User: The target is acyl carrier protein from Owenweeksia hongkongensis.

Target sequence: MSPAEVSEELLKFIQENLVDASLELTSKTDLHNVAGIDSMAMVEIILFIERKFGVSFSDDELNPKIFISVEVLSEAVLTHD

Starting nanobody: QVKLEESGGGLVQAGGSLRLSCAASGRTISSNNVGWFRQTPGKERELVAAISSDGSVTHYADSVKGRFTISRDNAKSTVYLQMNSLKPEDTAVYYCAADSGDPYGLYWGPGTQVTVSS

A model of the two together, with the target as the first chain:
């Protein structure tokens, strides 16, 4: 799975399902403070990642650090074993 | 505005079991992903478990893996959290939540208290 593929899938999912259509989501958009991603939206993203990429994050990995942006989240998916 | 209703909480001794239920009043949640969260006074709510709308994907917090099982019965529009081998540290108010962005918005219910005595 390439970095571009992971980022593209995450951007598409979040843009289509979790944020207002008028928001221009990019890989660097602040997911919490700009895109308004809340606790349940984070659950939606976690379940999507597990279904699409087969990656399951531990509690320590699910701290706010990985939900900063799609760029950070994509890196976490790619480096996860 | 649609509220989720949690049920099945109570007082149980350590090592015991409880089964929590989550349903929405006046509508179904069979097309929604659902998460169970818990909160103790003075702490932030933490994710306990989550299940996809079709039940094919689940996620568990590290502290509950192997002891708790999330499941759903979409014919009854109900999501369950089976809690086995309960510990005093599982004592909390348990909340279910469903995905946001629905025209009506799905909101946290009042929660159900689980108290595990030592």
């Amino acid at each position: 799975m390439s970095p571009a593929e992971v980022s593209e899938e995450l951007l598409k999912f979040i843009q289509e399902n979790l944020v207002d259509a008028s928001l221009e989501l990019t890989s660097k958009t602040d997911l919490h403070n700009v895109a308004g991603i809340d606790s349940m939206a984070m659950v939606e993203i976690i379940l999507f990642i597990e279904r699409k990429f087969g990656v399951s994050f531990s509690d320590d990995e699910l701290n706010p650090k990985i939900f900063i942006s799609v760029e950070v989240l994509s890196e976490a998916v790619l480096t996860h074993d | 505005q649609v509220k989720l209703e949690e049920s099945g909480g109570g007082l149980v001794q350590a090592g015991g079991s409880l089964r929590l239920s989550c349903a929405a009043s006046g509508r179904t949640i069979s097309s929604n992903n659902v998460g169970w969260f818990r909160q103790t006074p003075g702490k932030e709510r933490e994710l306990v478990a989550a299940i996809s709308s079709d039940g094919s994907v689940t996620h568990y917090a590290d502290s509950v893996k192997g002891r708790f099982t999330i499941s759903r019965d979409n014919a009854k529009s109900t999501v369950y959290l089976q809690m086995n081998s309960l510990k005093p540290e599982d004592t909390a108010v348990y909340y279910c939540a469903a995905d946001s962005g629905d025209p009506y918005g799905l909101y946290w219910g009042p929660g159900t208290q689980v108290t595990v005595s030592s």

Advisor: Every structure and binding change here is a computational prediction rather than a measurement.

User: What does D99R do in the binder's CDR3?

Advisor: It is predicted to be helpful. D99 lies against the target's E44, putting two negative charges together. R99 instead forms a salt bridge with target D38 and stretches along L18, M40, A41 and E44, while binder F37 gains contact with M40. Both the relief of repulsion and the added packing probably contribute. This design becomes the parent, the one that new swaps build on.

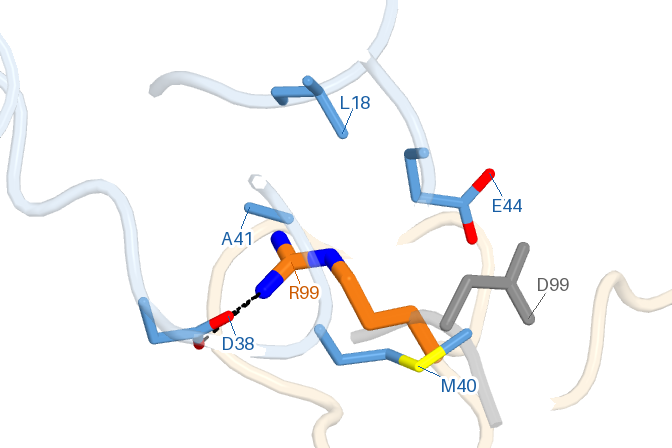
D99R near target L18, D38, M40, A41 and E44, with the old side chain gray, the new one orange and target residues blue. Each close-up shows one of several predicted models, with close polar atoms joined by dashes; the description keeps to bonds found in a majority of the models.

User: How about V34L in CDR1?

Advisor: The swap is predicted to be harmless, with no real gain. Valine and leucine both only graze the target's M40, so the extra carbon seems to add little. The parent stays.

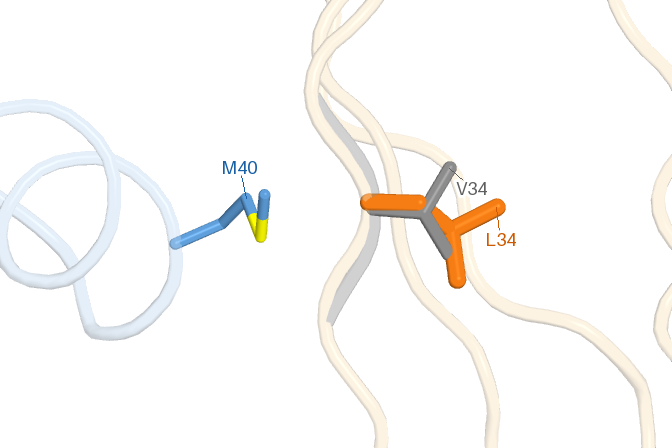
V34L beside target M40.

User: What happens with G35K in CDR1 and H59K in CDR2?

Advisor: Predicted binding is far weaker. In the parent, G35 just brushes target M40, and H59 rests on target I46. The variant cannot be placed reliably, so its contacts are unknown. Charged lysines may suit these hydrophobic spots poorly, but this step cannot separate the swaps. Neither is kept.

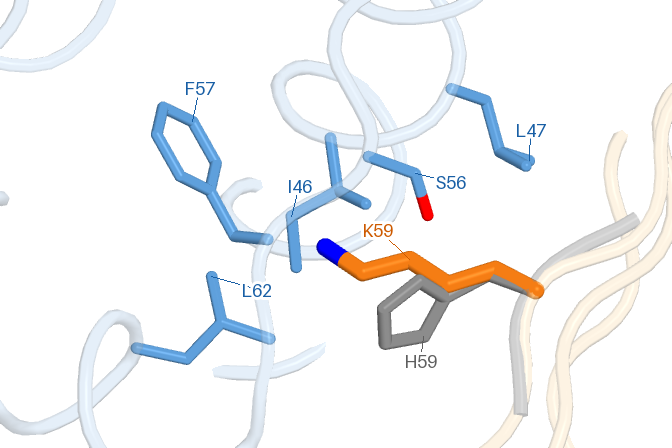
H59K laid onto the parent's pose, near target I46, L47 and F57.

User: And S52T, S56V and T58D, all in CDR2?

Advisor: Together they are predicted to be very harmful, and they are dropped. Binder S56 hydrogen-bonds to target R51, S52 lightly touches target L47 and R51, and T58 has no consistent contact. Valine lacks the hydroxyl for that bond, which may matter, though there is no dependable model of the new complex to check.

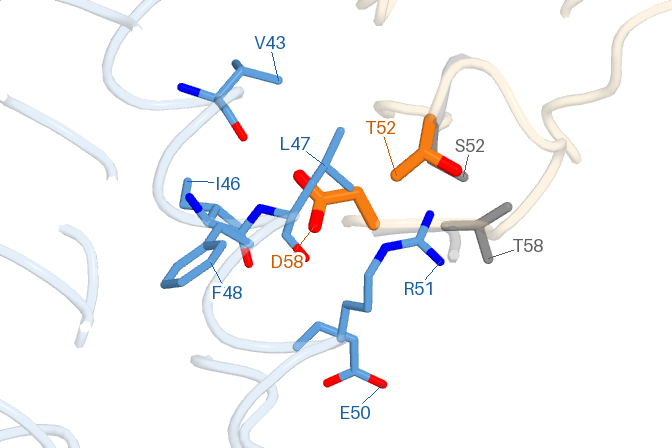
T58D and S52T overlaid on the parent's pose, near target L47, E50 and R51.

User: What about S52R and D54N, with A97G in CDR3?

Advisor: This step gives much weaker predicted binding, so the parent stands. Binder D54 has a salt bridge with target R51, and A97 grazes target M40. Removing the negative charge while adding an arginine near R51 could turn attraction into repulsion, but the variant's position is too uncertain to tell.

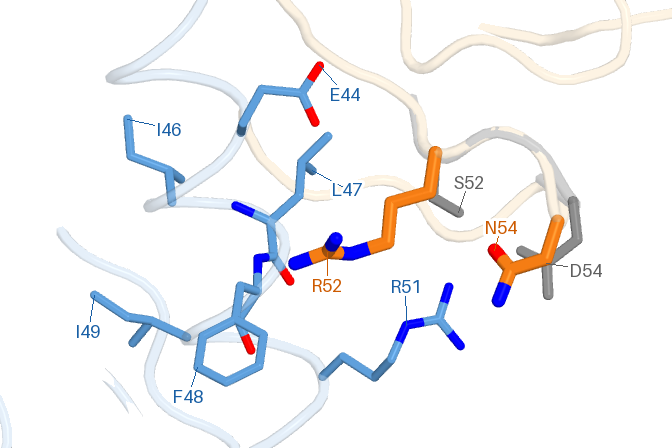
S52R and D54N laid onto the parent's pose, near target L47, F48 and R51.

User: How do G35L, V57F and R99F fare?

Advisor: They are predicted to be very harmful as a set and are discarded. In the parent, V57 of CDR2 fits against target L47, E50 and R51. Larger side chains at 35 and 57 might crowd the interface, and F99 cannot form arginine's salt bridge with target D38. No trustworthy pose emerges to test either idea.

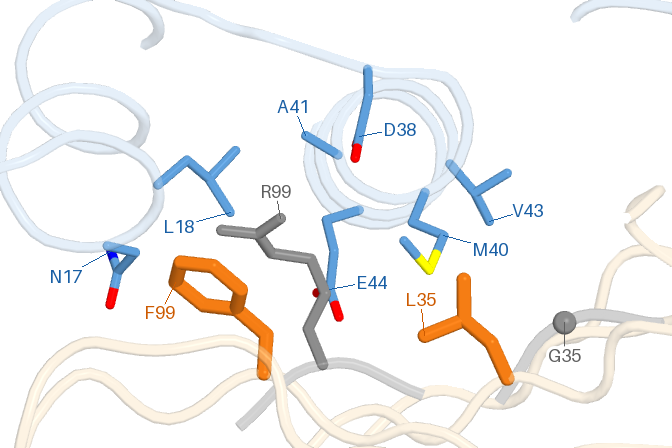
R99F and G35L near target L18, D38, M40 and E44.

User: What comes of V57K, R99Y and L106R?

Advisor: Binding is predicted to be far weaker, and the parent is unchanged. L106 in CDR3 lies against target D38 and M40, so, with V57, two nonpolar contact residues become long and charged. That may disrupt packing, but the new arrangement is unresolved and no single swap can be blamed.

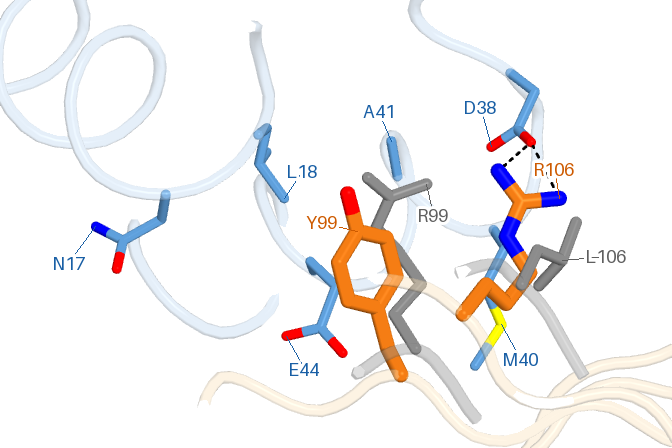
R99Y and L106R near target D38, M40 and E44.

User: And A50I in CDR2, with V57N and L106N?

Advisor: The combination is predicted to be very harmful. I50 extends alanine's contact with target L47 to V43 and I46, and N106 hydrogen-bonds to target D38 while still touching M40. However, N57 only skims target L47, giving up valine's packing. Binder D54 also loses its salt bridge with R51, and the binder's own L47 leaves target V43. These losses apparently outweigh new hydrogen bonds from binder H59, S63 and Y104. Nothing carries forward.

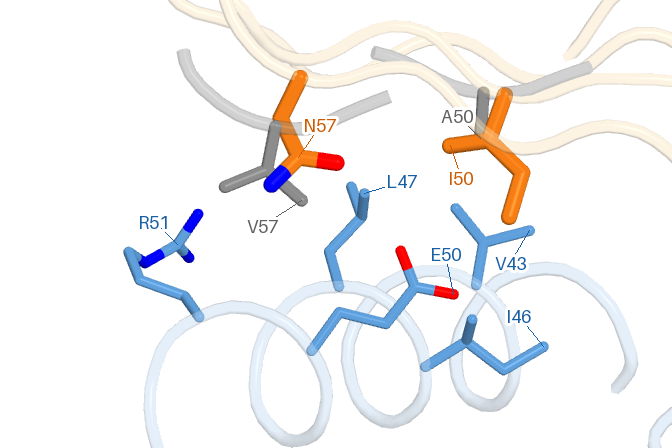
A50I and V57N near target V43, I46, L47, E50 and R51.

User: What does pairing S52W with R99Y do?

Advisor: Predicted binding is stronger. Where S52 hardly reaches the target, W52 lies against its L47, F48 and R51. Y99 retains arginine's packing on target L18, M40, A41 and E44, with a hydrogen bond to D38 replacing the salt bridge. The broad tryptophan ring plausibly covers exposed hydrophobic helix surface, although this step does not isolate it. Both swaps enter the parent.

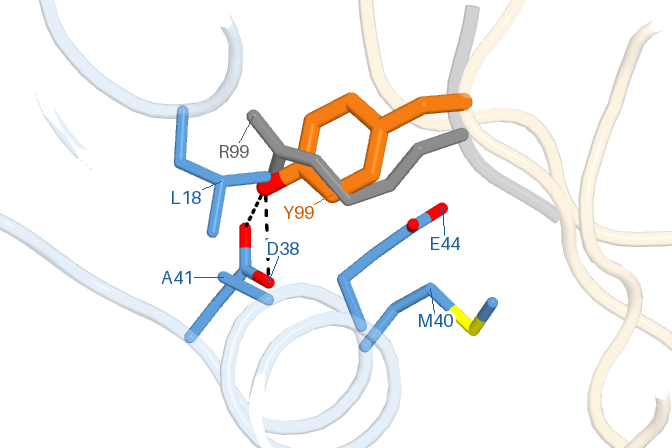
R99Y among target L18, D38, M40, A41 and E44.

User: How about A97L, G101H and L106Y in CDR3?

Advisor: These are predicted to be helpful together. G101 has no steady contact, whereas H101 touches and hydrogen-bonds to target N17 and E44. L97 and Y106 stay against target M40, and Y106 adds a hydrogen bond to D38. Binder Y99 trades target L18 and D38 for V43 and a bond to the M40 backbone, while W52 reaches target F13. The loop seems to gain by combining packing around the methionine with polar bonds nearby. This is the new parent.

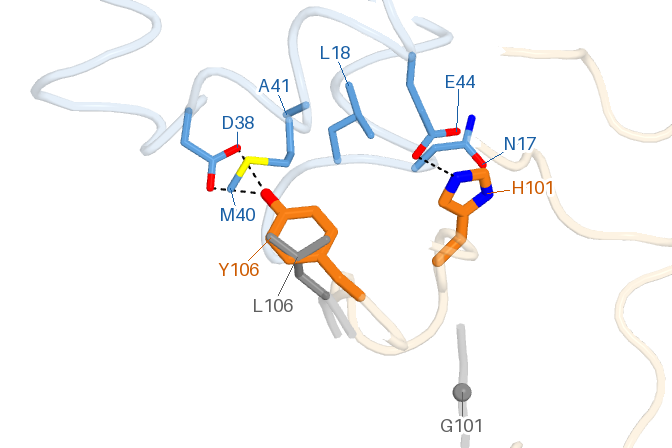
L106Y and G101H near target N17, D38, M40 and E44.

User: What follows from H59R and Y99M?

Advisor: Much weaker binding is predicted, so both are set aside. R59 keeps histidine's contact with target I46 and adds a salt bridge to target D59 and a hydrogen bond to the F57 backbone. But M99 loses tyrosine's packing and backbone bond with target M40, the pose shifts, and binder H101 stops packing against E44. The new polar contacts apparently cannot offset the disturbance.

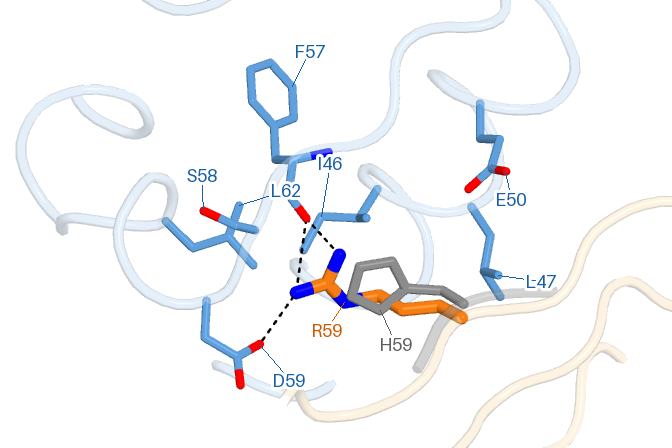
H59R near target I46, F57 and D59.

User: And W52L, H101G and Y104S?

Advisor: This step is predicted to be very harmful and is not adopted. It removes the rings that meet the target at F13, L47, F48 and R51 (W52), at N17 and E44 (H101), and at L18 (Y104). Lost contact area is a likely cause, though the variant has no reliable pose.

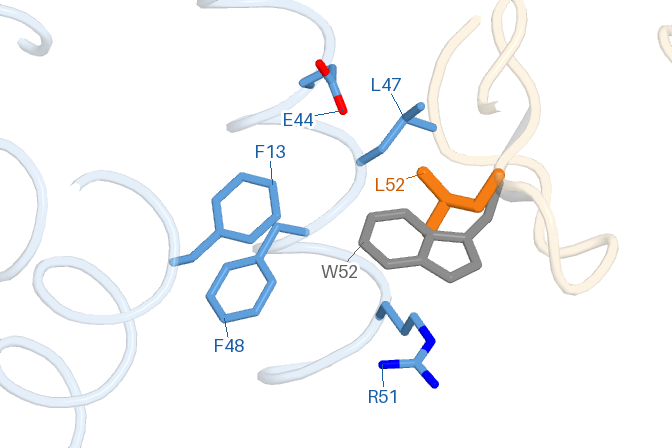
W52L overlaid on the parent's pose, near target F13, L47, F48 and R51.

User: What does H101S do alone?

Advisor: Predicted binding is weaker. Serine still touches target N17 but loses histidine's hydrogen bonds to N17 and E44 and its packing on E44. It is probably too short to span them, and a new bond from binder H59 to target E50 does not make up the difference. H101 stays.

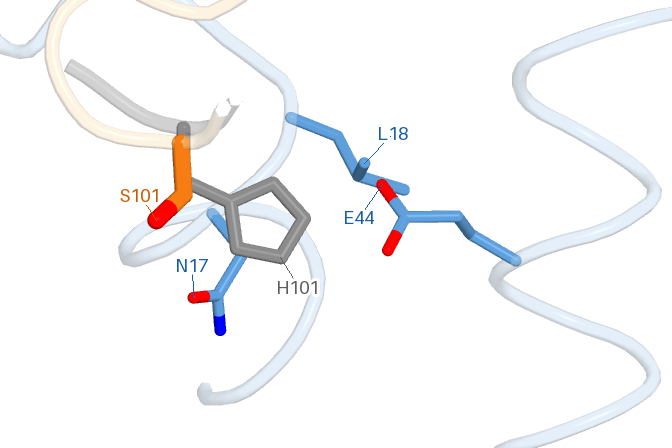
H101S beside target N17, L18 and E44.

User: And H59V?

Advisor: That swap is predicted to be very harmful. H59 rests on target I46, while V59 touches target L47 instead. The short, branched side chain may fit less well, but the contacts do not explain so large a drop. The parent keeps H59.

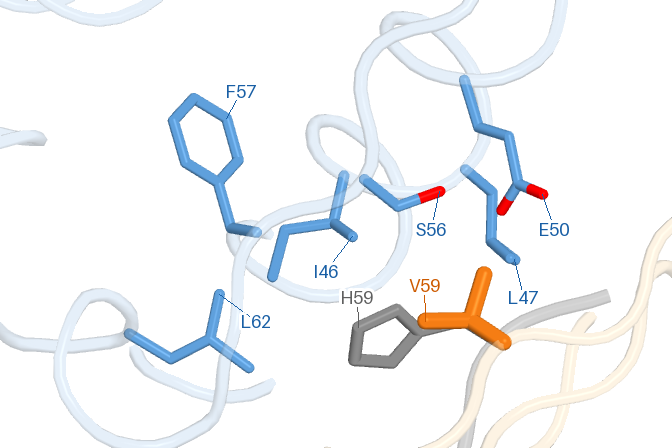
H59V near target I46, L47 and E50.

User: How does I51F in CDR2 fare with L97I?

Advisor: The pair weakens predicted binding and is left out. Position 51 only grazes target L47 either way, and I97 meets target M40 as leucine does. Binder Y106, however, loses its hydrogen bond to D38, suggesting an indirect effect of one or both swaps.

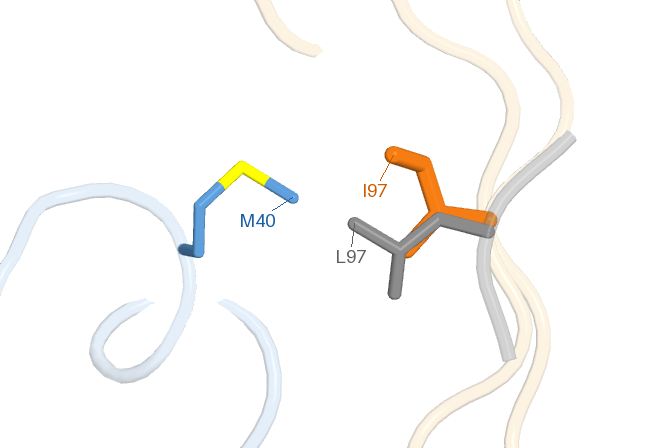
L97I beside target M40.

User: What about N33Y in CDR1, with W52L and H59I?

Advisor: Predicted binding is far weaker, leaving the parent in place. Binder N33 hydrogen-bonds to target E44 and touches L47. Tyrosine may be too bulky there, and the other swaps remove rings that rest on the same target helix. Without a credible pose, the cause stays open.

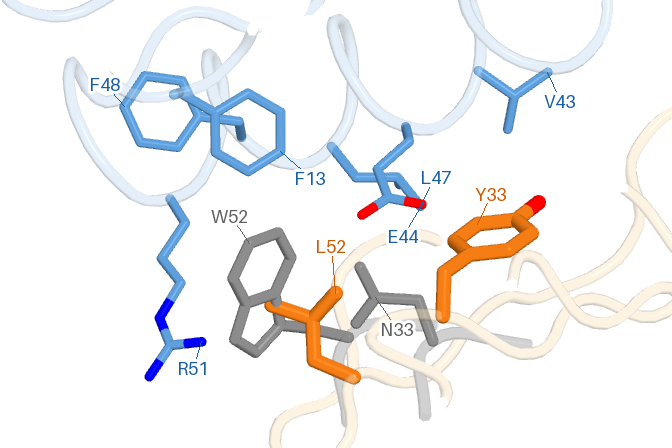
W52L and N33Y near target F13, E44, L47, F48 and R51.

User: What does W52L do by itself?

Advisor: It is predicted to be harmful. Leucine keeps contact with target L47 and R51 but misses F13 and F48. Binder N33 also loses its contact with target L47, and H101 its bond to N17. Tryptophan's reach to the two phenylalanines therefore seems to matter, and W52 is retained.

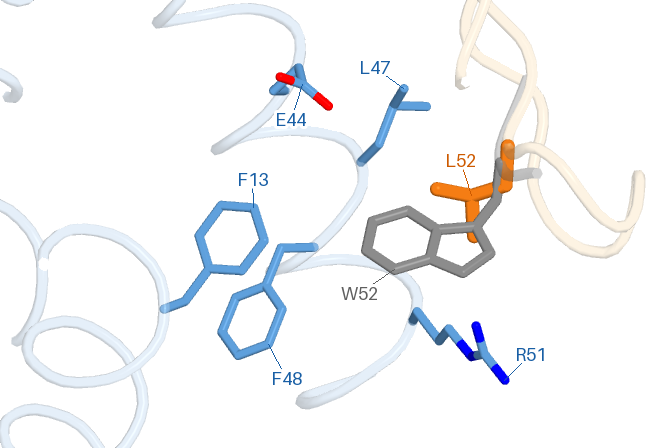
W52L among target F13, E44, L47, F48 and R51.

User: Which design is best overall?

Advisor: The one carrying S52W, A97L, D99Y, G101H and L106Y. Its predicted binding is far stronger than the starting nanobody's, and its interface is modelled with confidence.

Final sequence: QVKLEESGGGLVQAGGSLRLSCAASGRTISSNNVGWFRQTPGKERELVAAIWSDGSVTHYADSVKGRFTISRDNAKSTVYLQMNSLKPEDTAVYYCLAYSHDPYGYYWGPGTQVTVSS

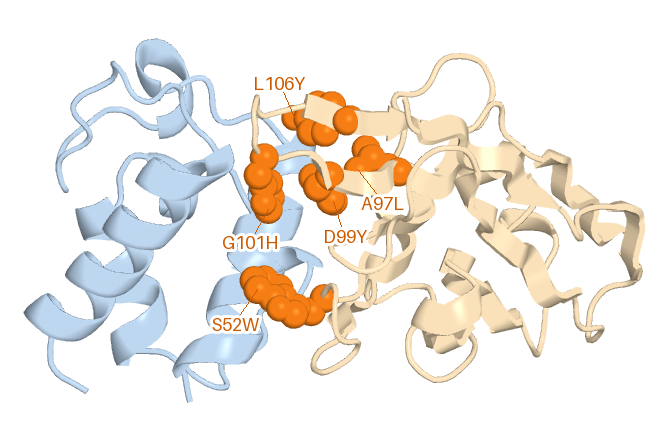
The final complex, with the target pale blue, the binder pale orange and side chains that differ from the start as orange spheres.

User: What does this target want from a binder?

Advisor: The predictions favor covering its hydrophobic helix surfaces while hydrogen-bonding to the polar residues beside them. Single swaps support tryptophan at binder position 52, against target F13, L47, F48 and R51; histidine at 101, spanning N17 and E44; and histidine at 59, on I46. At 99, arginine does better than aspartate, and tyrosine serves in the best design.

With less direct evidence, they favor surrounding target M40 with binder L97, Y106 and the framework's F37 and W108, and keeping binder N33 bonded to E44 and V57 against E50 and R51.

They disfavor an acidic residue at 99 beside target E44, and the smaller side chains tried at 52, 59 and 101. Enlarging binder G35 or replacing V57 also looks risky, though those swaps appear only in combinations. An added salt bridge or hydrogen bond offers no assurance of stronger predicted binding when existing packing is lost.